A lone arginine stood on one helix of this site, beside a strand rich in hydrophobic residues and a short loop. The site belonged to a bacterial Asp23/Gls24 family envelope stress response protein, and the binder was a nanobody. Every structure and binding outcome here was computed, not measured.

Target: MSMDFIVSDQAIIQIIGDTLKEFEEIEGLGSDFAKEFIDIFDREEVKRGIKIKRENGKIFIDLLLRVYYLSEISKIAKTIRERVEENLEKLTNCKLEEINIYVIDVKDKSET

Starting nanobody: EVQLVESGGGLVQAGGSLRLSCVASGITLDGRLMAWYRQPPGNERDWVATILKDLTVYADSVKGRFTVSRDNAKNTLYLQMNSLEPEDTATYYCWDNFKNIWGQGTLVTVSS

Co-folded model of the target and the binder:
């Protein structure tokens, strides 16, 4: 069908990273210090802040985010899913089946 | 199976207090981003408060009157509501960011 069904994790990570720049609330991805998540994510996934799973041509993504302040997270998560899904489908022709957004830390803007 | 169950709602006079509980099963609440939301009758769901680790933030409408706390030994999230007003009448939900799970809700009615 399409020659672009083989999309690298690196391409997906790049698209997600660029998409997240649209959100002023997001300081970054991942953490060296997220010990409370090691039962769910391995060390590389926590450090990178992205977990990608592929099943039957469908993509499942978990994002570990750092934010500048706590707020109504469910609303931000909905918008992030919509934008990530749109960009992934446009640029890679892959269907995003599920995206989970986990806020793992708050980064004070005064430290930037 | 992961489940959140709210309780503690009821009828209270304006100026009164209530404490809501959200008991989790199938997950451990320690360290997770959790939130309280409320849905007034006939309206959309509104954000009330967020907790991550020991950090808390509140919507302006409840700041100074509501307090979120967590009891890790009981795997329970609390919402202490003081100085209740008729405008606080709503079904209150707890939310777990990590699993994107909502409880069934508990109704709070504040009468004048």
């Amino acid at each position: 069908m399409s020659m672009d069904f083989i999309v690298s994790d690196q391409a997906i990570i790049q698209i997600i990273g660029d998409t997240l720049k649209e959100f002023e609330e997001i300081e970054g991805l991942g953490s060296d210090f997220a010990k409370e998540f090691i039962d769910i994510f391995d060390r590389e996934e926590v450090k990178r802040g992205i977990k990608i799973k592929r099943e039957n041509g469908k993509i499942f993504i978990d994002l570990l985010l750092r934010v500048y302040y706590l707020s109504e997270i469910s609303k931000i998560a909905k918008t992030i899913r919509e934008r990530v899904e749109e960009n992934l489908e446009k640029l890679t022709n892959c269907k995003l089946e599920e995206i989970n957004i986990y806020v793992i830390d708050v980064k004070d803007k005064s430290e930037t | 199976e992961v489940q959140l169950v709210e309780s503690g709602g009821g009828l209270v006079q304006a100026g009164g207090s209530l404490r809501l509980s959200c008991v989790a099963s199938g997950i451990t609440l320690d360290g997770r981003l959790m939130a309280w939301y409320r849905q007034p009758p006939g309206n959309e769901r509104d954000w009330v408060a967020t907790i991550l680790k020991d950090l808390t933030v509140y919507a302006d409408s409840v700041k100074g009157r509501f307090t979120v706390s967590r009891d890790n030994a009981k795997n329970t999230l609390y919402l202490q509501m003081n100085s209740l007003e008729p405008e606080d009448t709503a079904t209150y939900y707890c939310w777990d960011n990590f699993k994107n799970i909502w409880g069934q809700g508990t109704l709070v009615t504040v009468s004048s």

Numbering runs sequentially along each chain, not by an antibody scheme. At the outset, the nanobody's framework residues Y37 and W47 lay against the target's S71–S74 stretch. CDR2 covered target L70 and V103–V106, while CDR3 reached target I73, S74 and I101–V103.

With K53→R + F98→L, the predicted interaction with the target suffered. Binder K53 had formed a salt bridge with target E36, and F98 had rested on target Y102. The variant could not be placed reliably, so neither mutation could be singled out.

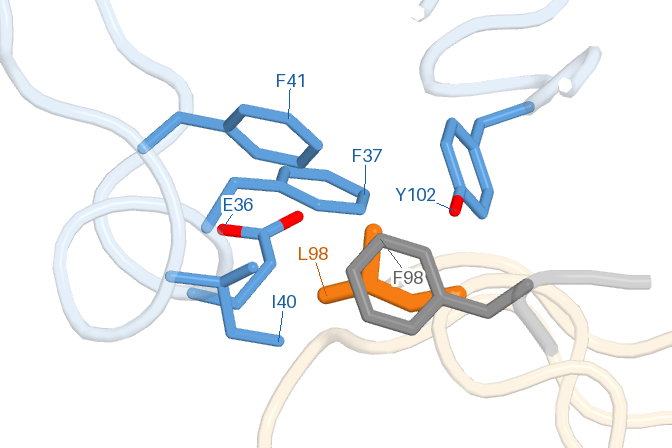
F98→L near target F37, F41 and Y102, with the old side chain gray, the new one orange and target residues blue. The close-ups each come from a single predicted structure, whose polar contacts are dashed; some don't hold up in repeat predictions, and the text doesn't count them.

Predicted affinity after K53→L stood below that of the starting design. Leucine cannot form a salt bridge with target E36, which may have mattered in this background, but there was no dependable pose to confirm it.

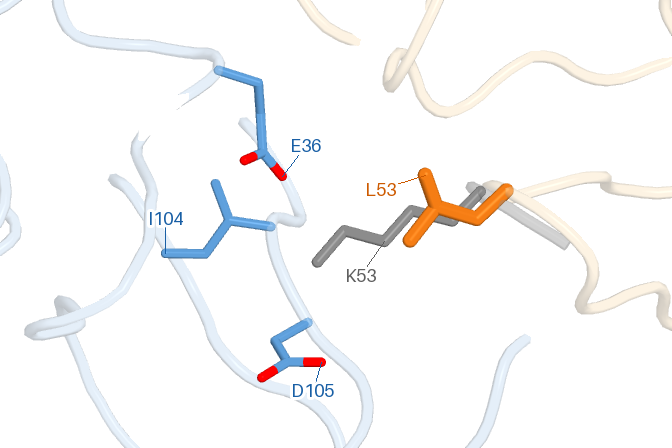
K53→L laid onto the earlier pose, beside target E36, I104 and D105.

K53→Y + N97→V was expected to make the binder inferior to the start. It removed both the charge facing target E36 and the amide that had hydrogen-bonded to the backbone of target I101 and V103. Where the new side chains would settle remained uncertain.

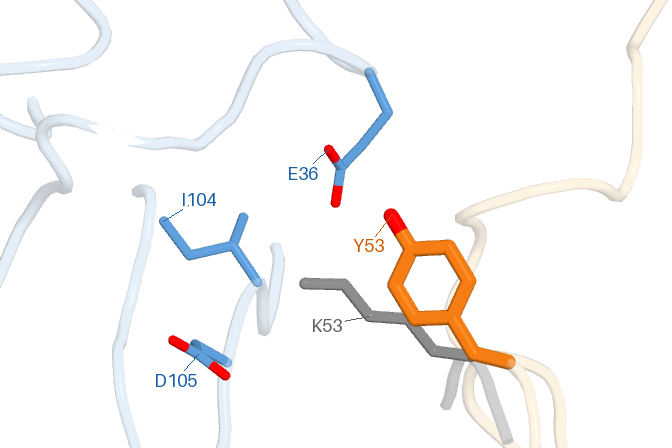
K53→Y laid onto the earlier pose, beside target E36, I104 and D105.

With L52→W + L55→I + F98→V, the modelled interaction benefited, and this became the best design so far. In CDR2, W52 kept the leucine's contacts with target L70, V103, I104 and D105, reached V106, and added a hydrogen bond to the V103 backbone, as an indole can and a leucine cannot. Binder residue 55 shifted from target V106 to L70.

In CDR3, V98 still touched target Y102 and added target N100, while its backbone hydrogen-bonded to the backbone of I101 and to the arginine, R81. Valine's preference for extended conformations may have helped. Binder N97 also gained a backbone bond to R81 and lost its bond to V103. The three mutations shared the credit.

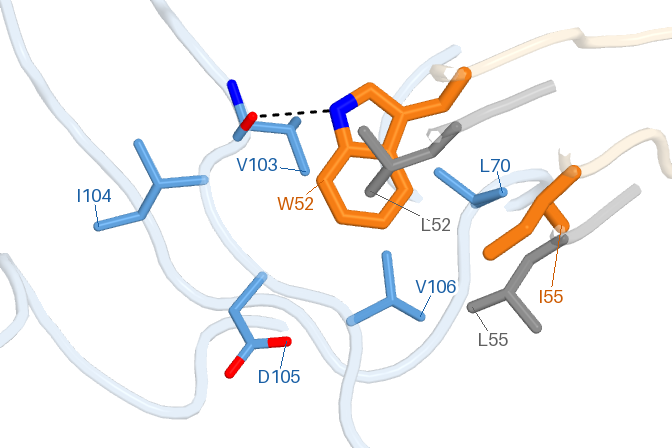
L52→W and L55→I with target L70 and V103–V106.

Computed affinity after L33→Y + W95→N + N97→Y fell far below that of the best design so far. L33 in CDR1 had lain against target L70 and V103, W95 against target S74 and A77, and N97 had bonded to target I101 and R81. No convincing complex emerged, perhaps because the tyrosines crowded the interface while a broad aromatic surface was lost.

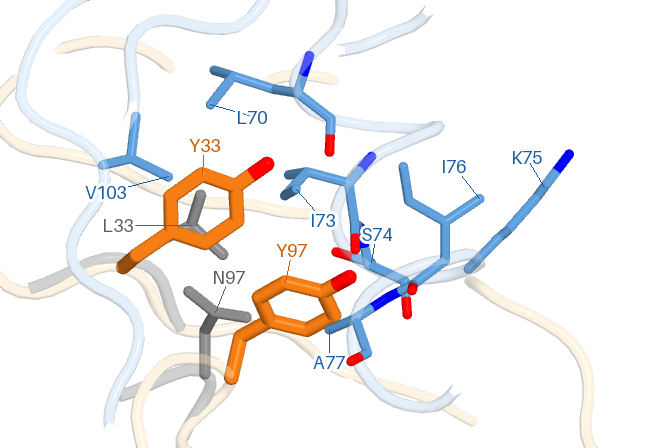
N97→Y and L33→Y laid onto the earlier pose, near target L70, I73, A77 and V103.

D30→S left the binder about on par with the best design so far in predicted binding, and was not kept. Neither side chain at this CDR1 position made lasting contact with the target.

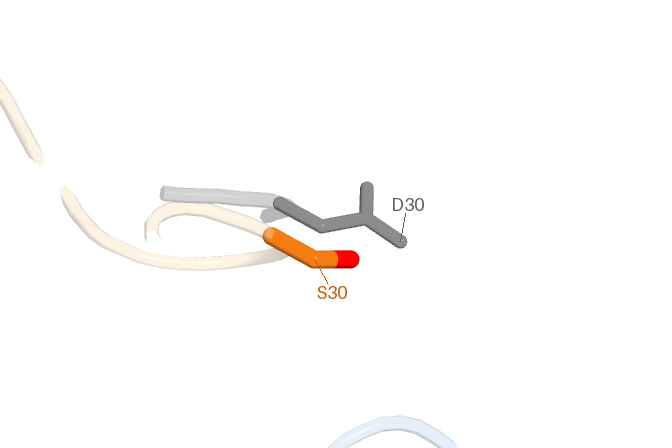
D30→S, with no target residue close enough to draw.

With A35→Y + W52→M, the predicted interaction suffered badly. Binder A35 had only grazed target S74, and may have had little room to grow into a tyrosine. Methionine lacked the ring and hydrogen-bond donor that W52 had presented to the target strand. Without a trustworthy pose, both explanations stayed conjectural.

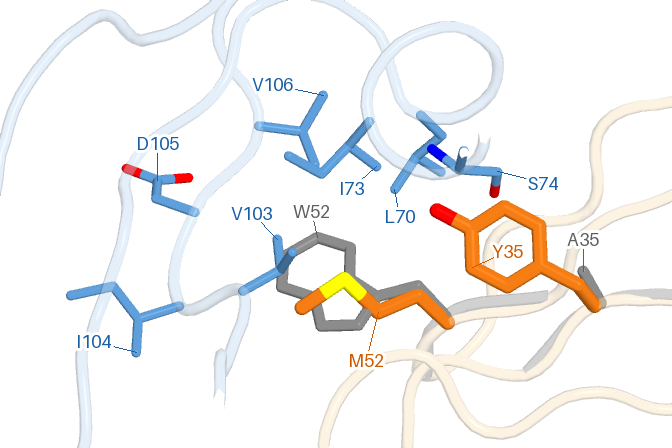
W52→M and A35→Y laid onto the earlier pose, near target L70, S74 and V103–V106.

Expected affinity after R32→Y + V98→F + N100→E stood below that of the best design so far. Binder Y32 found new contacts with target F37 and Y102, and E100 formed a salt bridge with target R81, which the asparagine had merely leaned on. However, F98 retained only target Y102 and lost both backbone bonds, and binder N97, K53 and W95 let go of target R81, E36 and A77, respectively. The losses apparently outweighed the gains.

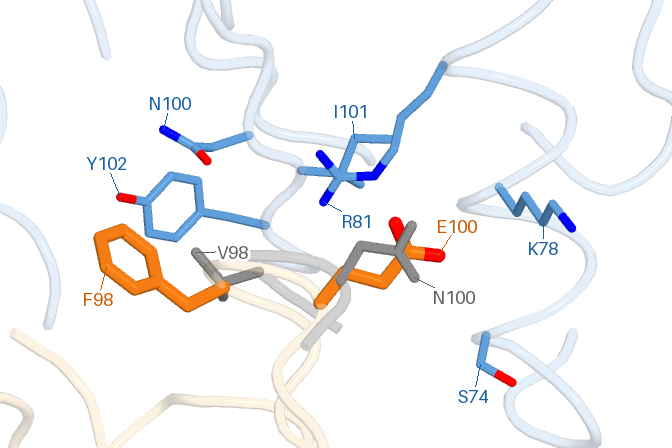
V98→F and N100→E with target R81, N100, I101 and Y102.

W52→F + N97→L + V98→F gave a binder predicted to be roughly equal to the best design so far, which stayed in place. F52 covered the same target residues as tryptophan without its hydrogen bond, and L97 traded a side-chain bond to target I101 for packing on I101 and V103. This time F98 kept the backbone pairing with target I101, suggesting that the pairing mattered more than valine itself.

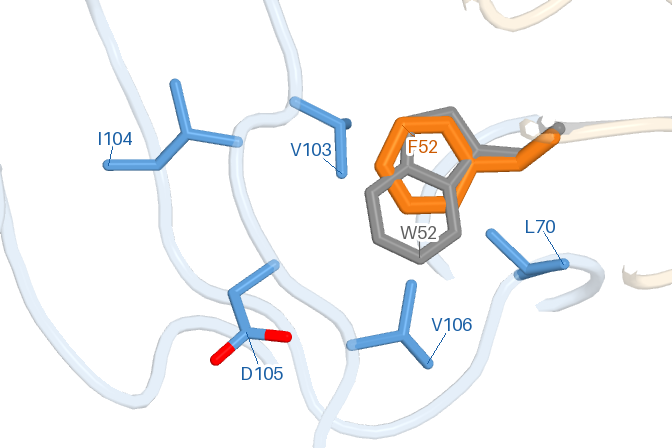
W52→F with target L70 and V103–V106.

With I55→F + K99→V + N100→S, the computed interaction weakened. Binder residues 55 and 52 both lost hold of target L70. V99 gave up the lysine's salt bridge to target E98 and scarcely reached target N100, while S100 only brushed target R81. Contact thinned in both loops, so no single cause stood out.

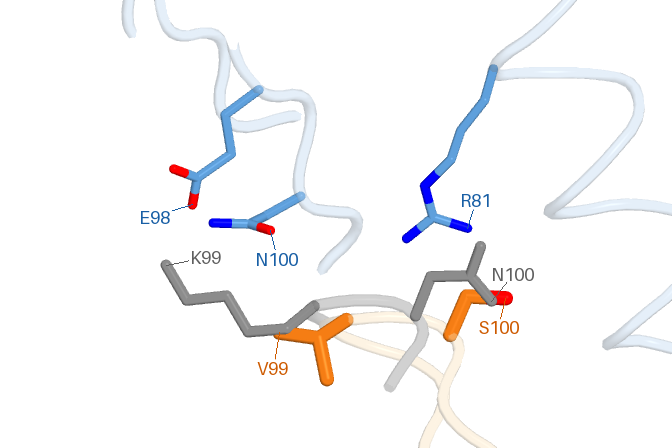
K99→V and N100→S with target R81, E98 and N100.

Predicted affinity after T50→I + I55→L + N97→Y lay far below that of the best design so far. Isoleucine removed the hydroxyl through which T50 had bonded to target S74, and tyrosine replaced the compact amide bonded to target I101. The change beside target L70 merely restored the starting leucine. The complex was too uncertain to show new contacts.

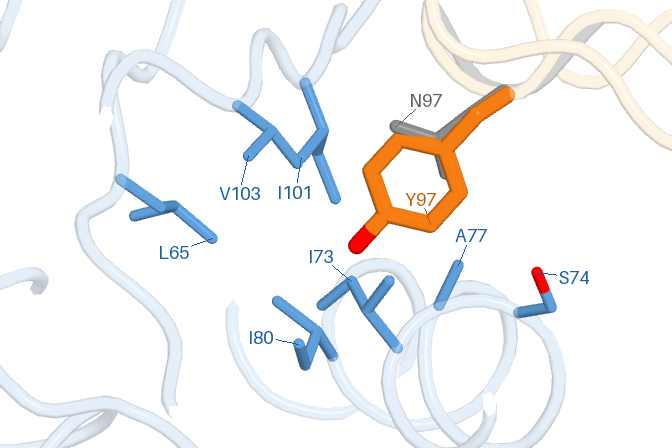
N97→Y laid onto the earlier pose, near target I73, A77, I101 and V103.

L33→R + W95→F was expected to make the binder far inferior to the best design so far. It put a charge where L33 had met the hydrophobic target residues L70 and V103, and shrank the ring that had covered target S74 and A77. Burying that charge would probably be costly, though no reliable pose showed it.

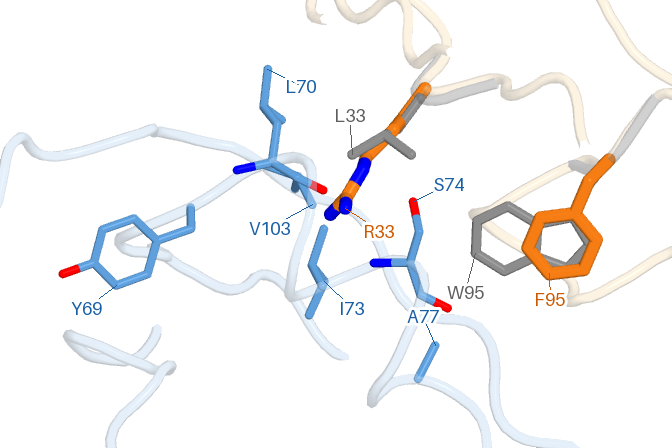
L33→R and W95→F laid onto the earlier pose, near target L70, S74, A77 and V103.

With D30→S + N100→D, the predicted interaction benefited greatly, and both mutations were carried forward. S30 still made no steady contact and had been neutral alone, which pointed to D100. Like the asparagine before it, the aspartate rested against target R81, so the contacts did not explain the gain. Attraction to the nearby positive charge was a plausible reason, although no salt bridge appeared.

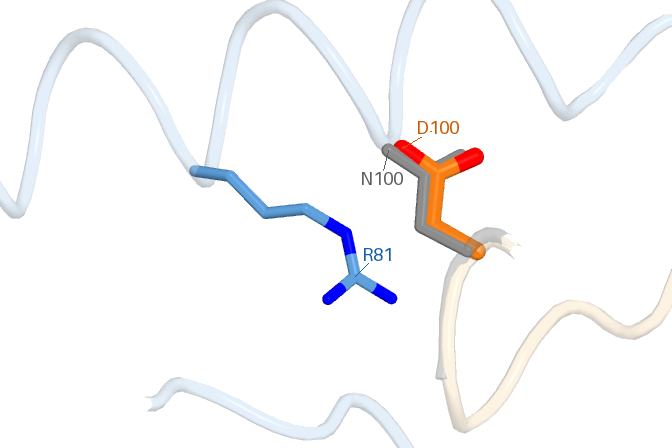
N100→D beside target R81.

Modelled affinity after K53→R + D100→W dropped far below that of the new best design. R53 kept the salt bridge to target E36 and added a bond to the I104 backbone. W100, however, left target R81 for A77 and K78, while binder V98 lost its pairing with target I101 and framework W102 lost target S74. The bulky, uncharged ring may have displaced CDR3.

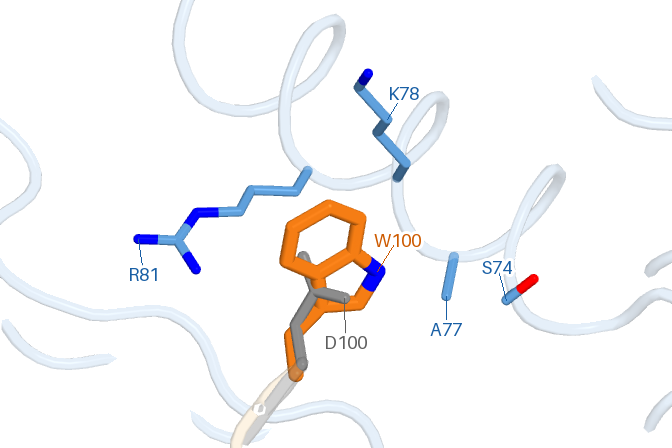
D100→W with target S74, A77, K78 and R81.

T50→S made the binder far inferior to the best design so far in predicted binding. In that design, T50 had nestled against target L70 and hydrogen-bonded to its backbone. Serine only skimmed L70 and S74, and binder W102 also lost its contact with S74. Threonine's methyl group probably both supplied packing and held the hydroxyl in position.

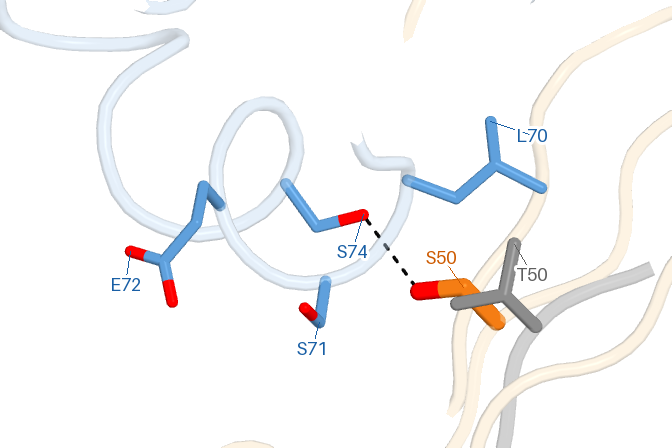
T50→S with target L70, S71, E72 and S74.

With W52→L + I55→L + V98→F, which restored three starting residues, the computed interaction suffered heavily. L52 lost target V103 and V106, although L55 picked up the latter. F98 lost its backbone bonds, and binder K99 parted from target E98. Binder D100 did form a salt bridge with target R81, but that evidently could not make up for a looser hold on the strand.

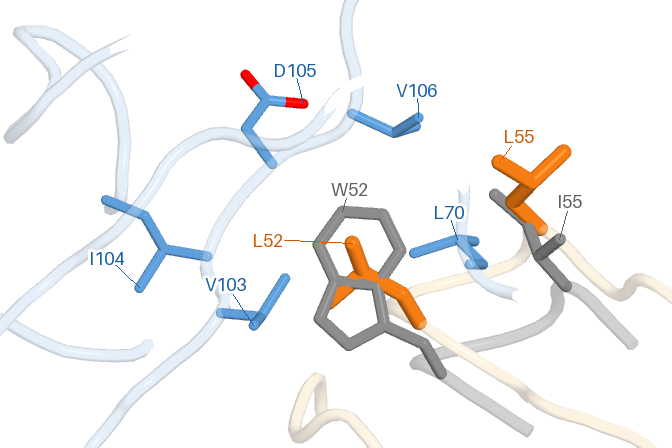
W52→L and I55→L with target L70 and V103–V106.

Predicted affinity after K53→L stood above that of the best design so far, and the mutation was kept. Leucine stayed against target E36 without the salt bridge, and binder K99 lost its contact with target N100, neither of which explained an improvement. The same mutation had hurt the starting design, so the intervening changes may have made the charge dispensable.

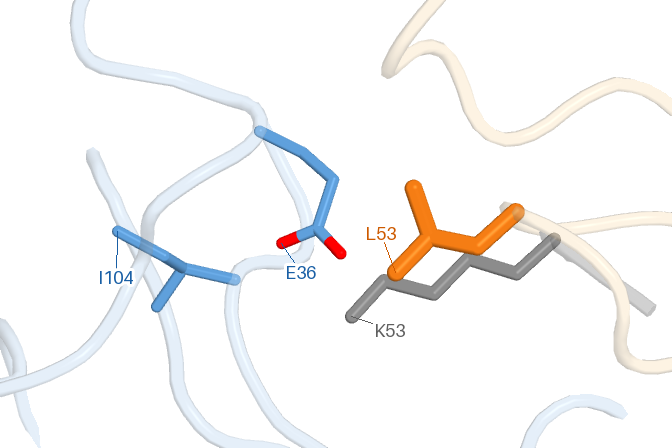
K53→L beside target E36 and I104.

W52→F + W95→T + V98→R was expected to leave the binder far inferior to the best design so far, and yielded no credible pose. Phenylalanine at 52 had been tolerated in another combination. Suspicion therefore fell more on removing the W95 ring from target I73 and S74, or on bringing a positive charge at 98 near target R81.

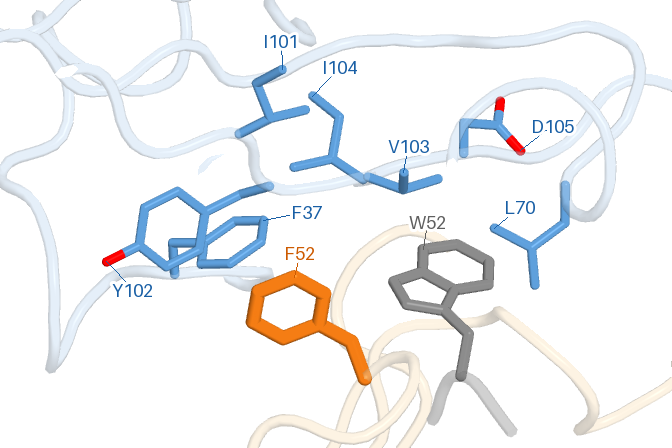
W52→F with target F37, L70 and I101–D105.

The best design overall carried D30→S + L52→W + K53→L + L55→I + F98→V + N100→D. It was predicted to bind far better than the start, with a confidently modelled interface.

Final nanobody: EVQLVESGGGLVQAGGSLRLSCVASGITLSGRLMAWYRQPPGNERDWVATIWLDITVYADSVKGRFTVSRDNAKNTLYLQMNSLEPEDTATYYCWDNVKDIWGQGTLVTVSS

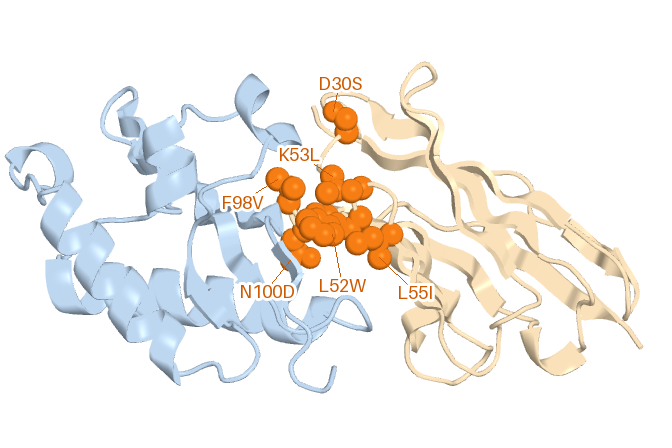
The final complex, with the target pale blue, the binder pale orange and side chains that differ from the start as orange spheres.

The predictions favored a binder that covered target L70 and V103–V106 with an aromatic residue at 52, supported by threonine at 50 and aliphatic residues at 33, 55 and 57. In CDR3 they favored a backbone at 97 and 98 able to bond with target I101 and R81, a lysine at 99 facing target E98, and an aspartate at 100 beside R81. Binder W95, Y37 and W47 covered the target's S71–S74 stretch, though the last two were never varied. Leucine at 53 was favored only after the other changes were in place.

The predictions argued against trimming binder T50 to serine and, on the evidence of combined mutations only, against shrinking W95 or putting bulky residues at 33, 35 or 100, or tyrosine at 97. New salt bridges did not rescue variants that had lost their backbone pairing with the target strand.